# Designing a nanobody against YybR

The target is the putative HTH-type transcriptional regulator YybR from Anaerolineaceae, possibly a single domain of it.

Target sequence: MTEIVKEERCPVEAVAEIIARKWVSLILRDLANGPQRFGQLEHSIKASPRILSMRLQELESDGLITRQVFAEVPPRTEYTLTDRGQLLIPLIDAMRQVGKDFI

Starting nanobody, numbered sequentially along the chain: QVQLQESGGGLVQAGGSLRLSCAGSGRTSDISSMAWFRQAPGKEREFVSSILLKYGLAVYRDSVKGRFTIARDNAANAVYLQMNSLKPEDTAVYYCAARDDTKAPYYWGQGTQVTVSS

The two are predicted to dock like this:
């Protein structure tokens, strides 16, 4: 009975677990341009609506984005980066820059 | 309970520069980020740039990257937007916005007009 107990989570691992989920980096990329409606994200990202909705719920639960419903007819929902979510944008920008060499 | 006052707008020729300022007053201790939005006539208000006050970390919409720079002055409770290489498309009313942590809606300033003539 030997168990290796880590005292602290690795910071790289913490970020990797967030961005490793499919579509998350693209969602963050789009939200770096400001608040987005579901339809704007759907048009930009080739995820099914169900998967996109699930990822957005996960990001909201993780405190990385907020969802705001505006009372109008029909109701308008916007997604916005939180301060915590904004901390990830330099990483997304770096991915975009180096990614030019992989396309 | 947070008041924001923009200044620095005006008329400028394409290719020119302007520096917008936004001073915050009131209960600013909870404000964690500040941002600039803009609204052209007949269009929705759109995000331009934001800055996390604690880290100085800035985000820009793609169309202004490399031309605009947001900066903070925490001692003055102020943020600035340096706008270079202005284009007629940048013509809009520019609004300063501030928020506390993740859940509060923005506090909004009154806006300052920026007009870029060709």
């Amino acid at each position: 009975m030997t168990e290796i107990v880590k005292e602290e989570r690795c910071p790289v691992e913490a970020v990797a677990e967030i961005i490793a989920r499919k579509w998350v980096s693209l969602i963050l990329r789009d939200l770096a341009n400001g608040p987005q409606r579901f339809g704007q994200l759907e048009h930009s990202i080739k995820a099914s609506p169900r998967i996109l909705s699930m990822r957005l719920q996960e990001l909201e639960s993780d405190g990385l984005i907020t969802r705001q419903v505006f009372a109008e007819v029909p109701p308008r929902t916007e997604y916005t980066l939180t301060d915590r979510g904004q901390l990830l944008i330099p990483l997304i920008d770096a991915m975009r820059q180096v990614g030019k060499d992989f396309i | 309970q947070v008041q924001l006052q923009e200044s620095g707008g005006g008329l400028v020729q394409a290719g020119g520069s302007l520096r917008l300022s936004c001073a915050g007053s009131g209960r600013t201790s909870d404000i964690s980020s500040m941002a600039w939005f803009r609204q052209a006539p007949g269009k929705e208000r759109e995000f331009v740039s934001s800055i996390l006050l604690k880290y100085g970390l800035a985000v820009y919409r793609d169309s202004v990257k490399g031309r605009f720079t947001i900066a903070r002055d925490n001692a003055a409770n102020a943020v600035y937007l340096q706008m270079n290489s202005l284009k007629p498309e940048d013509t809009a009313v520019y609004y300063c916005a501030a928020r506390d942590d993740t859940k509060a809606p923005y506090y909004w300033g009154q806006g300052t007009q920026v007009t870029v003539s060709s």

All structures and binding changes here are computed predictions, and none is measured.

## CDR3 and the neighboring loops

What happens when K103A removes a lysine from the binder's CDR3? Predicted affinity is essentially unchanged, so the starting design remains the current lead. Neither Lys103 nor Ala103 keeps steady contact with the target, which suggests that the long, charged side chain contributes little in this design.

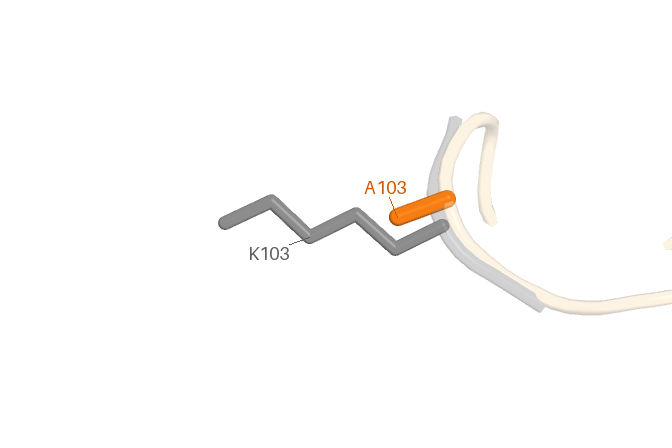
The K103A site, with no target residue near enough to draw; close-ups show the old side chain in gray, the new one in orange and target residues in blue. These views use one predicted model apiece and draw its polar contacts as dashes; the description keeps to bonds found in a majority of the models.

How does L57V, in CDR2, affect the interface? Predicted affinity increases, and this candidate becomes the current lead. Leu57 lies against Gln86, Leu87 and Pro90 on a target helix and forms a backbone hydrogen bond with Gln86. Valine keeps all of this except the Leu87 contact.

Elsewhere, the binder's Ser50 gains a backbone hydrogen bond with Gln86, while its Phe37 and Val59 lose contact with target Pro35 and Ala32, respectively. A shorter side chain, branched close to the backbone, may let CDR2 sit more comfortably against the helix.

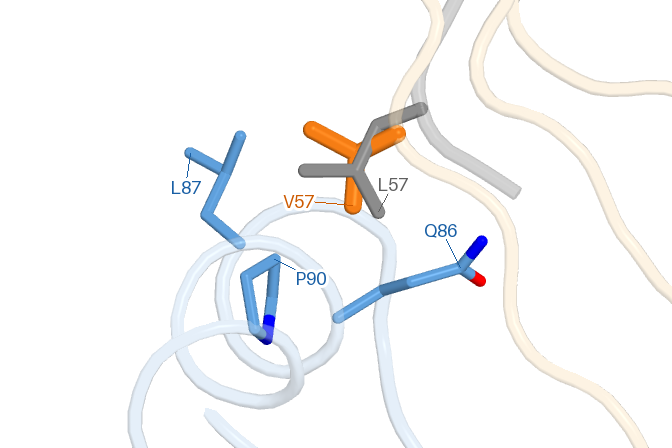
L57V beside target Gln86, Leu87 and Pro90.

What does A104P do in CDR3? The model predicts about the same affinity, and the lead keeps its alanine. Ala104 has no lasting target contact, and proline only grazes target Thr66. Proline restricts a loop's backbone, but any stiffening brings no evident benefit here.

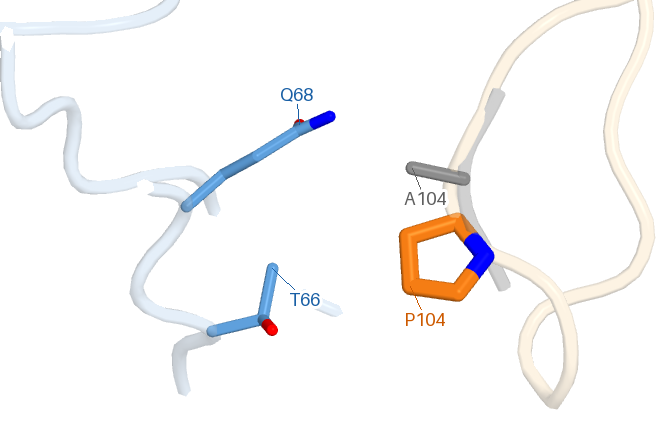
A104P near target Thr66 and Gln68.

And if A104P is paired with D101S? Predicted affinity again holds level, and neither substitution is kept. The binder's Asp101 sits near target Asp83, a pairing of like charges. Serine removes that charge and just brushes Asp83, while Pro104 now rests against target Thr66. Both changes look helpful on chemical grounds, so the flat result suggests that these interactions carry little weight.

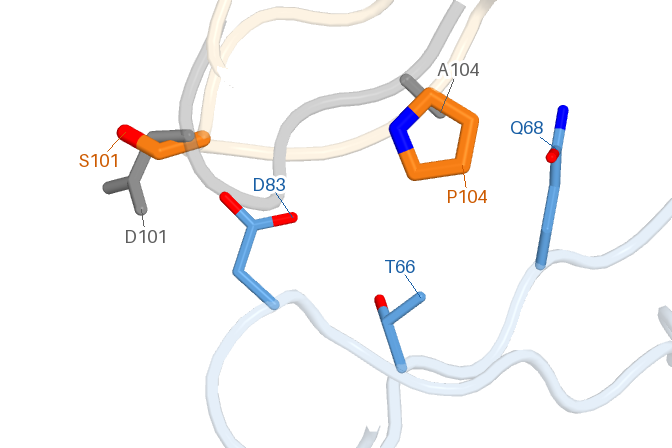
D101S and A104P with target Thr66, Gln68 and Asp83.

What follows when D101S comes with S32A, in CDR1? This pair decreases predicted affinity and is set aside. The binder's Ser32 hydrogen-bonds to target Asp83, whereas alanine lacks a hydroxyl and makes only glancing contact. Ser101 has no steady partner, and the binder's Thr102 gains contact with Asp83. Since D101S shows no cost in the previous pairing, the lost Ser32 bond is the likelier cause, although S32A is not tested alone.

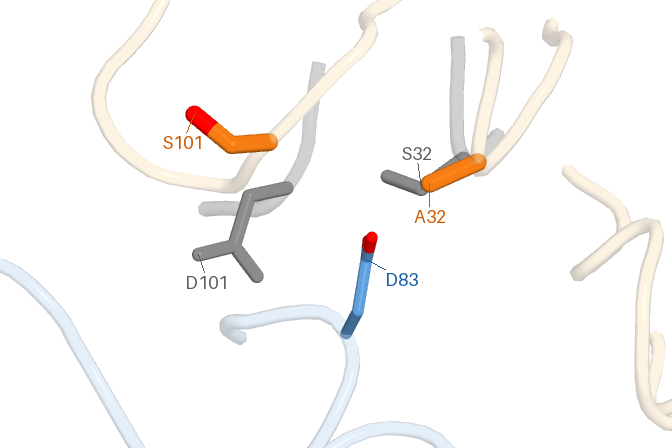
S32A and D101S around target Asp83.

## The surface around target Asp83 and Gln86

How does the CDR2 substitution L52W fare? Predicted affinity decreases sharply, and the lead retains Leu52. That leucine nestles against target Asp83, Gln86 and Leu87, along the side of the helix. With tryptophan, the model cannot place the binder reliably, so there are no new contacts to interpret. The large, rigid ring system plausibly needs more room than the site offers.

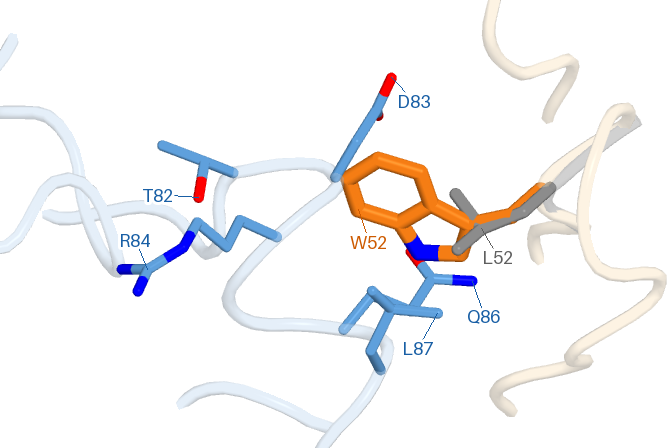
L52W, overlaid on the lead's pose, with target Asp83, Gln86, Leu87 and their neighbors.

What is the effect of S50D, also in CDR2? The result is a large decrease in predicted affinity, and the candidate is dropped. The binder's Ser50 hydrogen-bonds to target Gln86 through both backbone and side chain, while the aspartate variant has no dependable bound arrangement. Serine's small hydroxyl can donate or accept a hydrogen bond. Aspartate normally only accepts, and its charge is costly to shield from water, which may explain the loss.

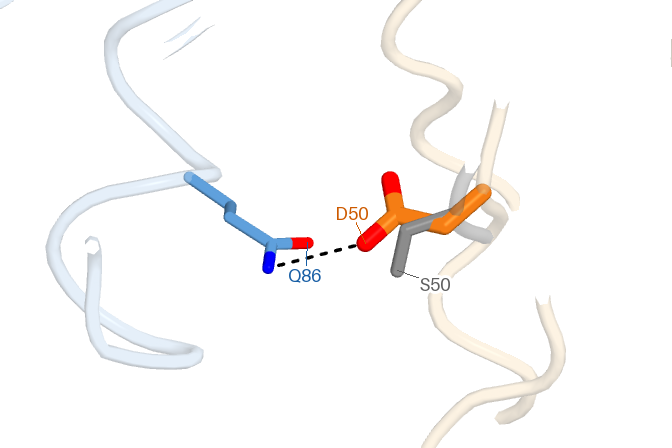
S50D next to target Gln86.

What does R99F change in CDR3? Predicted affinity decreases steeply, so Arg99 stays in the lead. This arginine forms a salt bridge with target Asp83 and a hydrogen bond to the backbone of target Leu81. Phenylalanine can make neither, and its binding geometry is uncertain. A stiff, nonpolar ring may be a poor match for this polar spot, but the result does not separate the cost of adding the ring from that of losing the bonds.

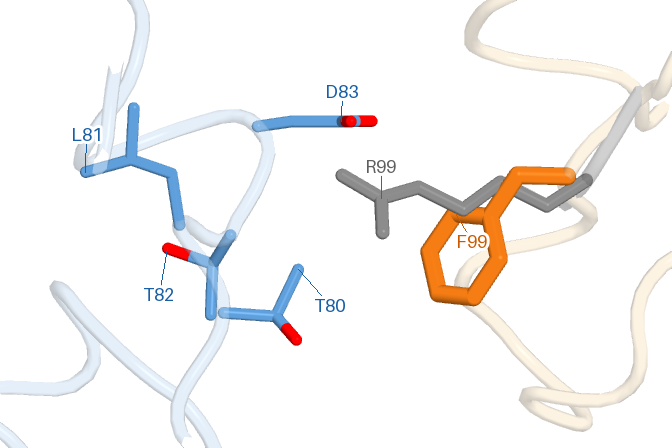
R99F, overlaid on the lead's pose, beside target Thr80, Leu81, Thr82 and Asp83.

## CDR2 along the target helix

Where does V57A take the design? It decreases predicted affinity, and valine is retained. Ala57 preserves the backbone hydrogen bond with target Gln86 but gives up valine's close fit against Gln86 and Pro90. The binder's Ser50 also loses its backbone bond with Gln86, though its Val59 regains contact with target Ala32. A lone methyl group appears too small to cover this part of the helix.

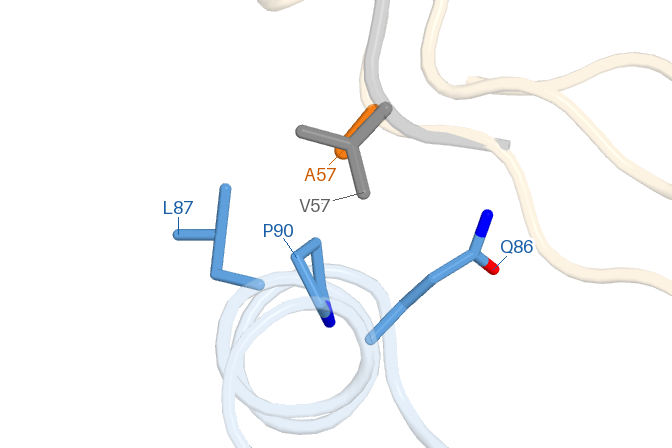
V57A facing target Gln86, Leu87 and Pro90.

What about V57T at the same position? Here predicted affinity increases, making the threonine candidate the current lead. Threonine has nearly valine's shape, with a hydroxyl in place of a methyl. It keeps the backbone bond with target Gln86 and the contacts with Gln86 and Pro90.

The binder's Asp101 is no longer close to target Asp83, its Val59 regains target Ala32, and its Ser50 loses the backbone bond with Gln86. The last two shifts also occur with alanine, so they cannot alone account for the gain. The hydroxyl may suit a partly exposed site, but it shows no new hydrogen bond, and the contacts leave the improvement largely unexplained.

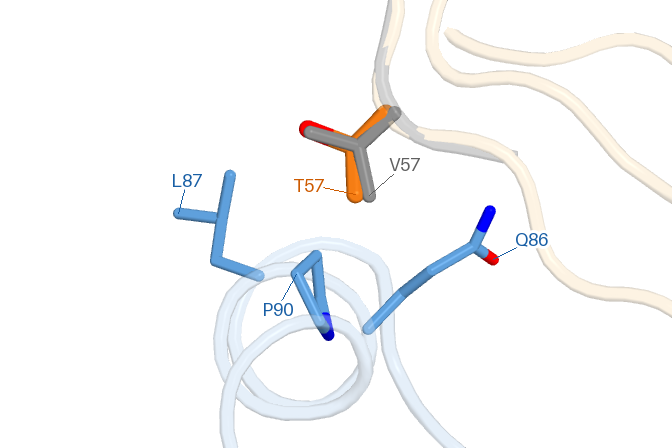
V57T facing target Gln86, Leu87 and Pro90.

How does the interface respond to L52V? A decrease in predicted affinity leaves the lead as it is. Val52 still touches target Asp83 and Gln86 but no longer reaches Leu87. A new hydrogen bond from the binder's Ser33 to Asp83 is evidently not enough to compensate. Taken with the tryptophan result, this suggests a narrow preference for leucine's length and shape.

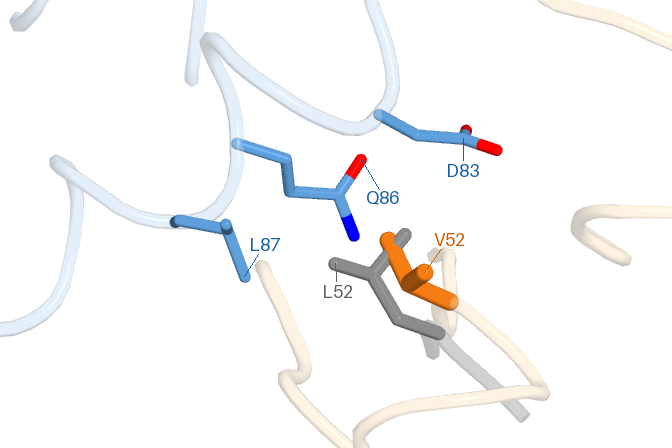
L52V with target Asp83, Gln86 and Leu87.

## CDR3 beside target Thr82 and Asp83

What do R99K and T102S do together? They increase predicted affinity, and both pass into the current lead. Lys99 makes no steady target contact, so arginine's salt bridge to Asp83 and its bond to the Leu81 backbone disappear. Thr102 lies against target Thr82 and Asp83; the smaller Ser102 keeps the Thr82 contact and hydrogen-bonds to the backbone of Asp83. The binder's Lys103 also settles against target Thr66.

CDR3 may be finding a better seat, but neither substitution can be credited separately. Arginine's bonds are dispensable in this combination, which hints that the trouble with Phe99 lies partly in the ring itself.

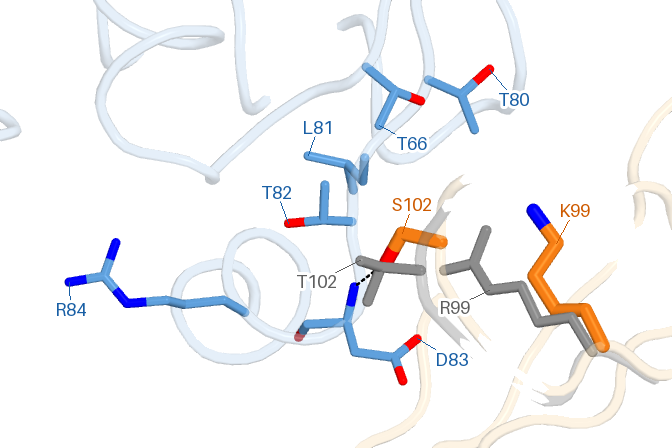
R99K and T102S near target Thr66 and the stretch from Thr80 to Arg84.

## CDR2 facing target Gln86 and its neighbors

What comes of V59E in CDR2? Predicted affinity decreases greatly, and the substitution is not adopted. The binder's Val59 sits against target Gln86 and the hydrophobic Ile89. With glutamate, no trustworthy complex emerges. A longer, charged side chain probably fares badly here because it must shed water to lie against a nonpolar surface.

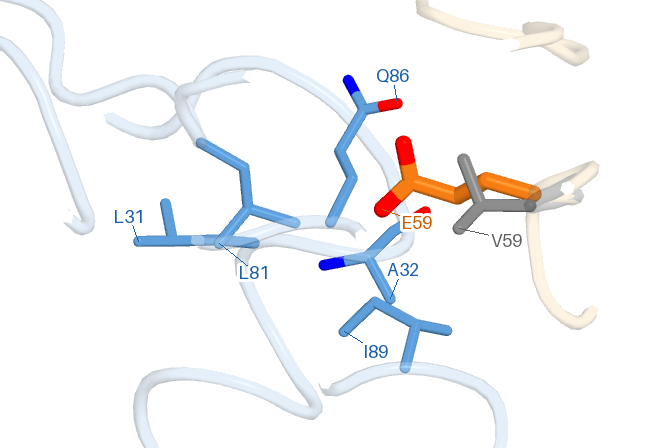
V59E among target Leu31, Ala32, Leu81, Gln86 and Ile89.

With the altered CDR3 in place, what does T57V do? Restoring valine decreases predicted affinity, so Thr57 stays. In the current lead, threonine touches target Leu87 as well as Gln86 and Pro90. Valine loses Leu87 while keeping the other contacts and the backbone bond with Gln86.

In CDR3, Ser102 loses its hold on target Thr82 and the Asp83 backbone, although Lys99 gains a salt bridge with Asp83. Threonine is thus favored over valine in both backgrounds, and a small change in CDR2 seems able to shift how CDR3 meets the target.

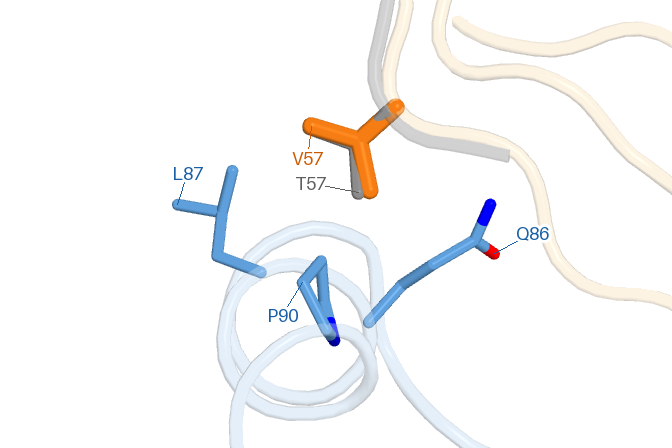
T57V beside target Gln86, Leu87 and Pro90.

How do I51H and T57Y perform as a pair in CDR2? The predicted decrease in affinity is large, and neither is carried forward. The binder's Ile51 only skims target Gln86, while its Thr57 fits against Gln86, Leu87 and Pro90. The variant's placement is too uncertain to assign contacts. Tyrosine may crowd a site that suits compact side chains, or histidine may disturb the nanobody's own packing, to which this isoleucine typically contributes.

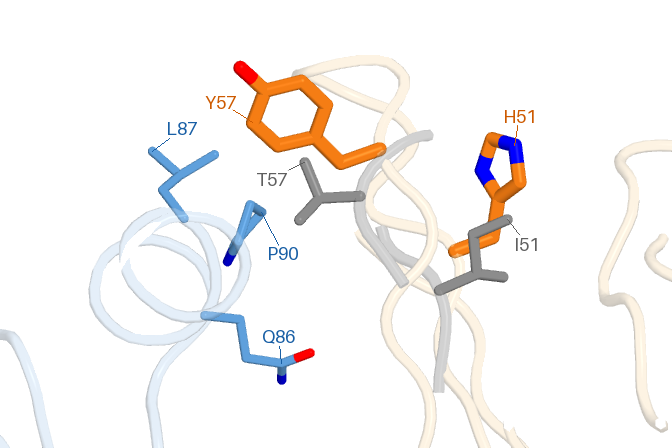
I51H and T57Y with target Gln86, Leu87 and Pro90.

What is the result of combining I51Y with L52K? Predicted affinity decreases markedly, leaving the lead unchanged. The lead has Ile51 lightly touching target Gln86 and Leu52 seated against Asp83, Gln86 and Leu87, but the variant yields no credible docking. Lysine brings a charge beside the hydrophobic Leu87, and nearby Asp83 does not rescue the pair. Tyrosine adds bulk at the base of CDR2. Either substitution, or both, could be responsible.

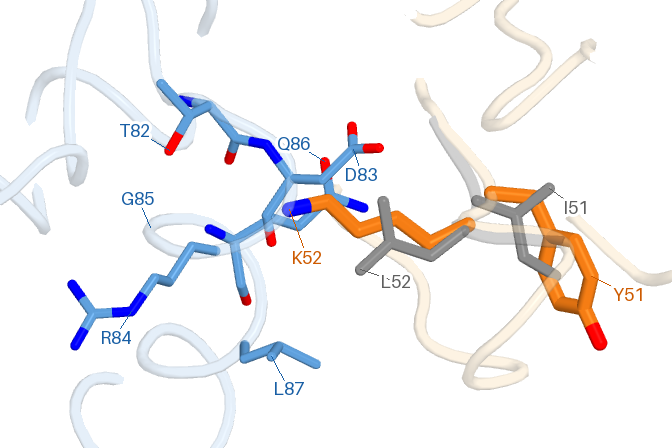
I51Y and L52K, overlaid on the lead's pose, with target residues Thr82 through Leu87.

What does L52F do on its own? It brings a steep decrease in predicted affinity, and Leu52 remains. Leucine's fit against target Asp83, Gln86 and Leu87 gives way to a complex that the model cannot settle. Phenylalanine is hydrophobic like leucine, so shape is the likely problem: both aromatic replacements fare very poorly, while the shorter valine is predicted to cost less.

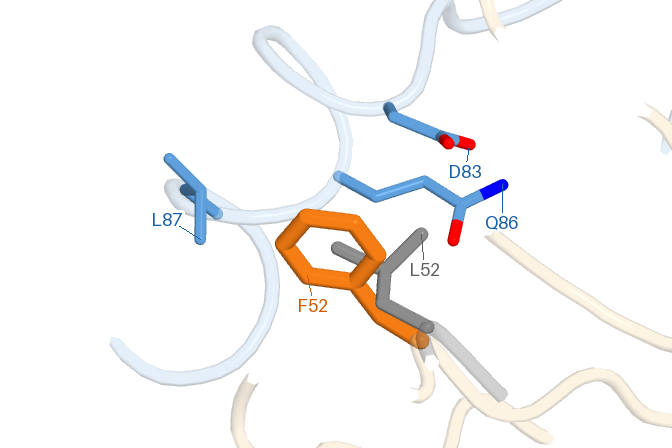
L52F against target Asp83, Gln86 and Leu87.

## The whole interface

The best design overall carries L57T, R99K and T102S. Its predicted affinity shows a large increase over the starting nanobody, and its modelled interface is moderately confident.

Final sequence: QVQLQESGGGLVQAGGSLRLSCAGSGRTSDISSMAWFRQAPGKEREFVSSILLKYGTAVYRDSVKGRFTIARDNAANAVYLQMNSLKPEDTAVYYCAAKDDSKAPYYWGQGTQVTVSS

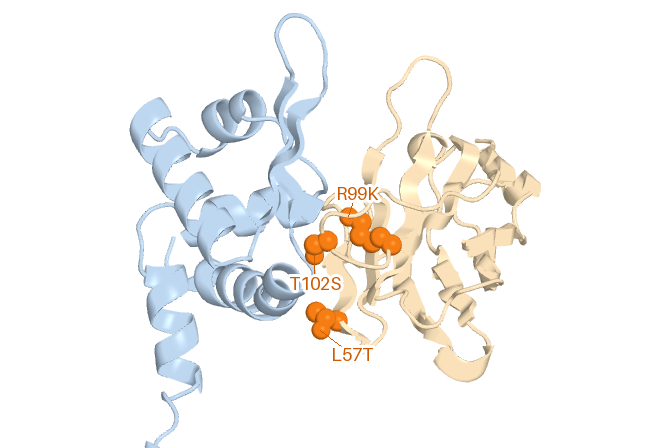
The final complex, with the target in pale blue, the binder in pale orange and the side chains that differ from the start as orange spheres.

The predictions favor a closely fitted CDR2 along the target helix that bears Asp83, Gln86, Leu87, Ile89 and Pro90. On the binder, position 52 prefers leucine, which reaches Leu87 without an aromatic ring's bulk. Position 57 prefers a compact, branched side chain, with threonine ahead of valine and valine ahead of leucine and alanine. Position 50 suits a small, neutral hydrogen-bonding residue facing Gln86, and position 59 a nonpolar one against Ile89.

Around target Thr82 and Asp83, the predictions favor hydroxyl groups: the binder's Ser32, and its Ser102 in combination with Lys99. A salt bridge from position 99 is not required. The binder's Tyr55 also touches target Leu87, and its framework pairs Glu44 with target Arg37, Phe47 with Asn33 and Gly34, Asp62 with Asn33 and Arg96, and Lys65 with Asp93. These positions are never varied, so their importance is untested.

The substitutions to avoid, by these predictions, are aromatic rings at binder position 52, phenylalanine at 99, acidic residues at 50 or 59, and trimming 52 to valine or 57 to alanine. Tyrosine at 57, lysine at 52, rings at 51 and alanine at 32 are also suspect, though each appears only alongside another substitution.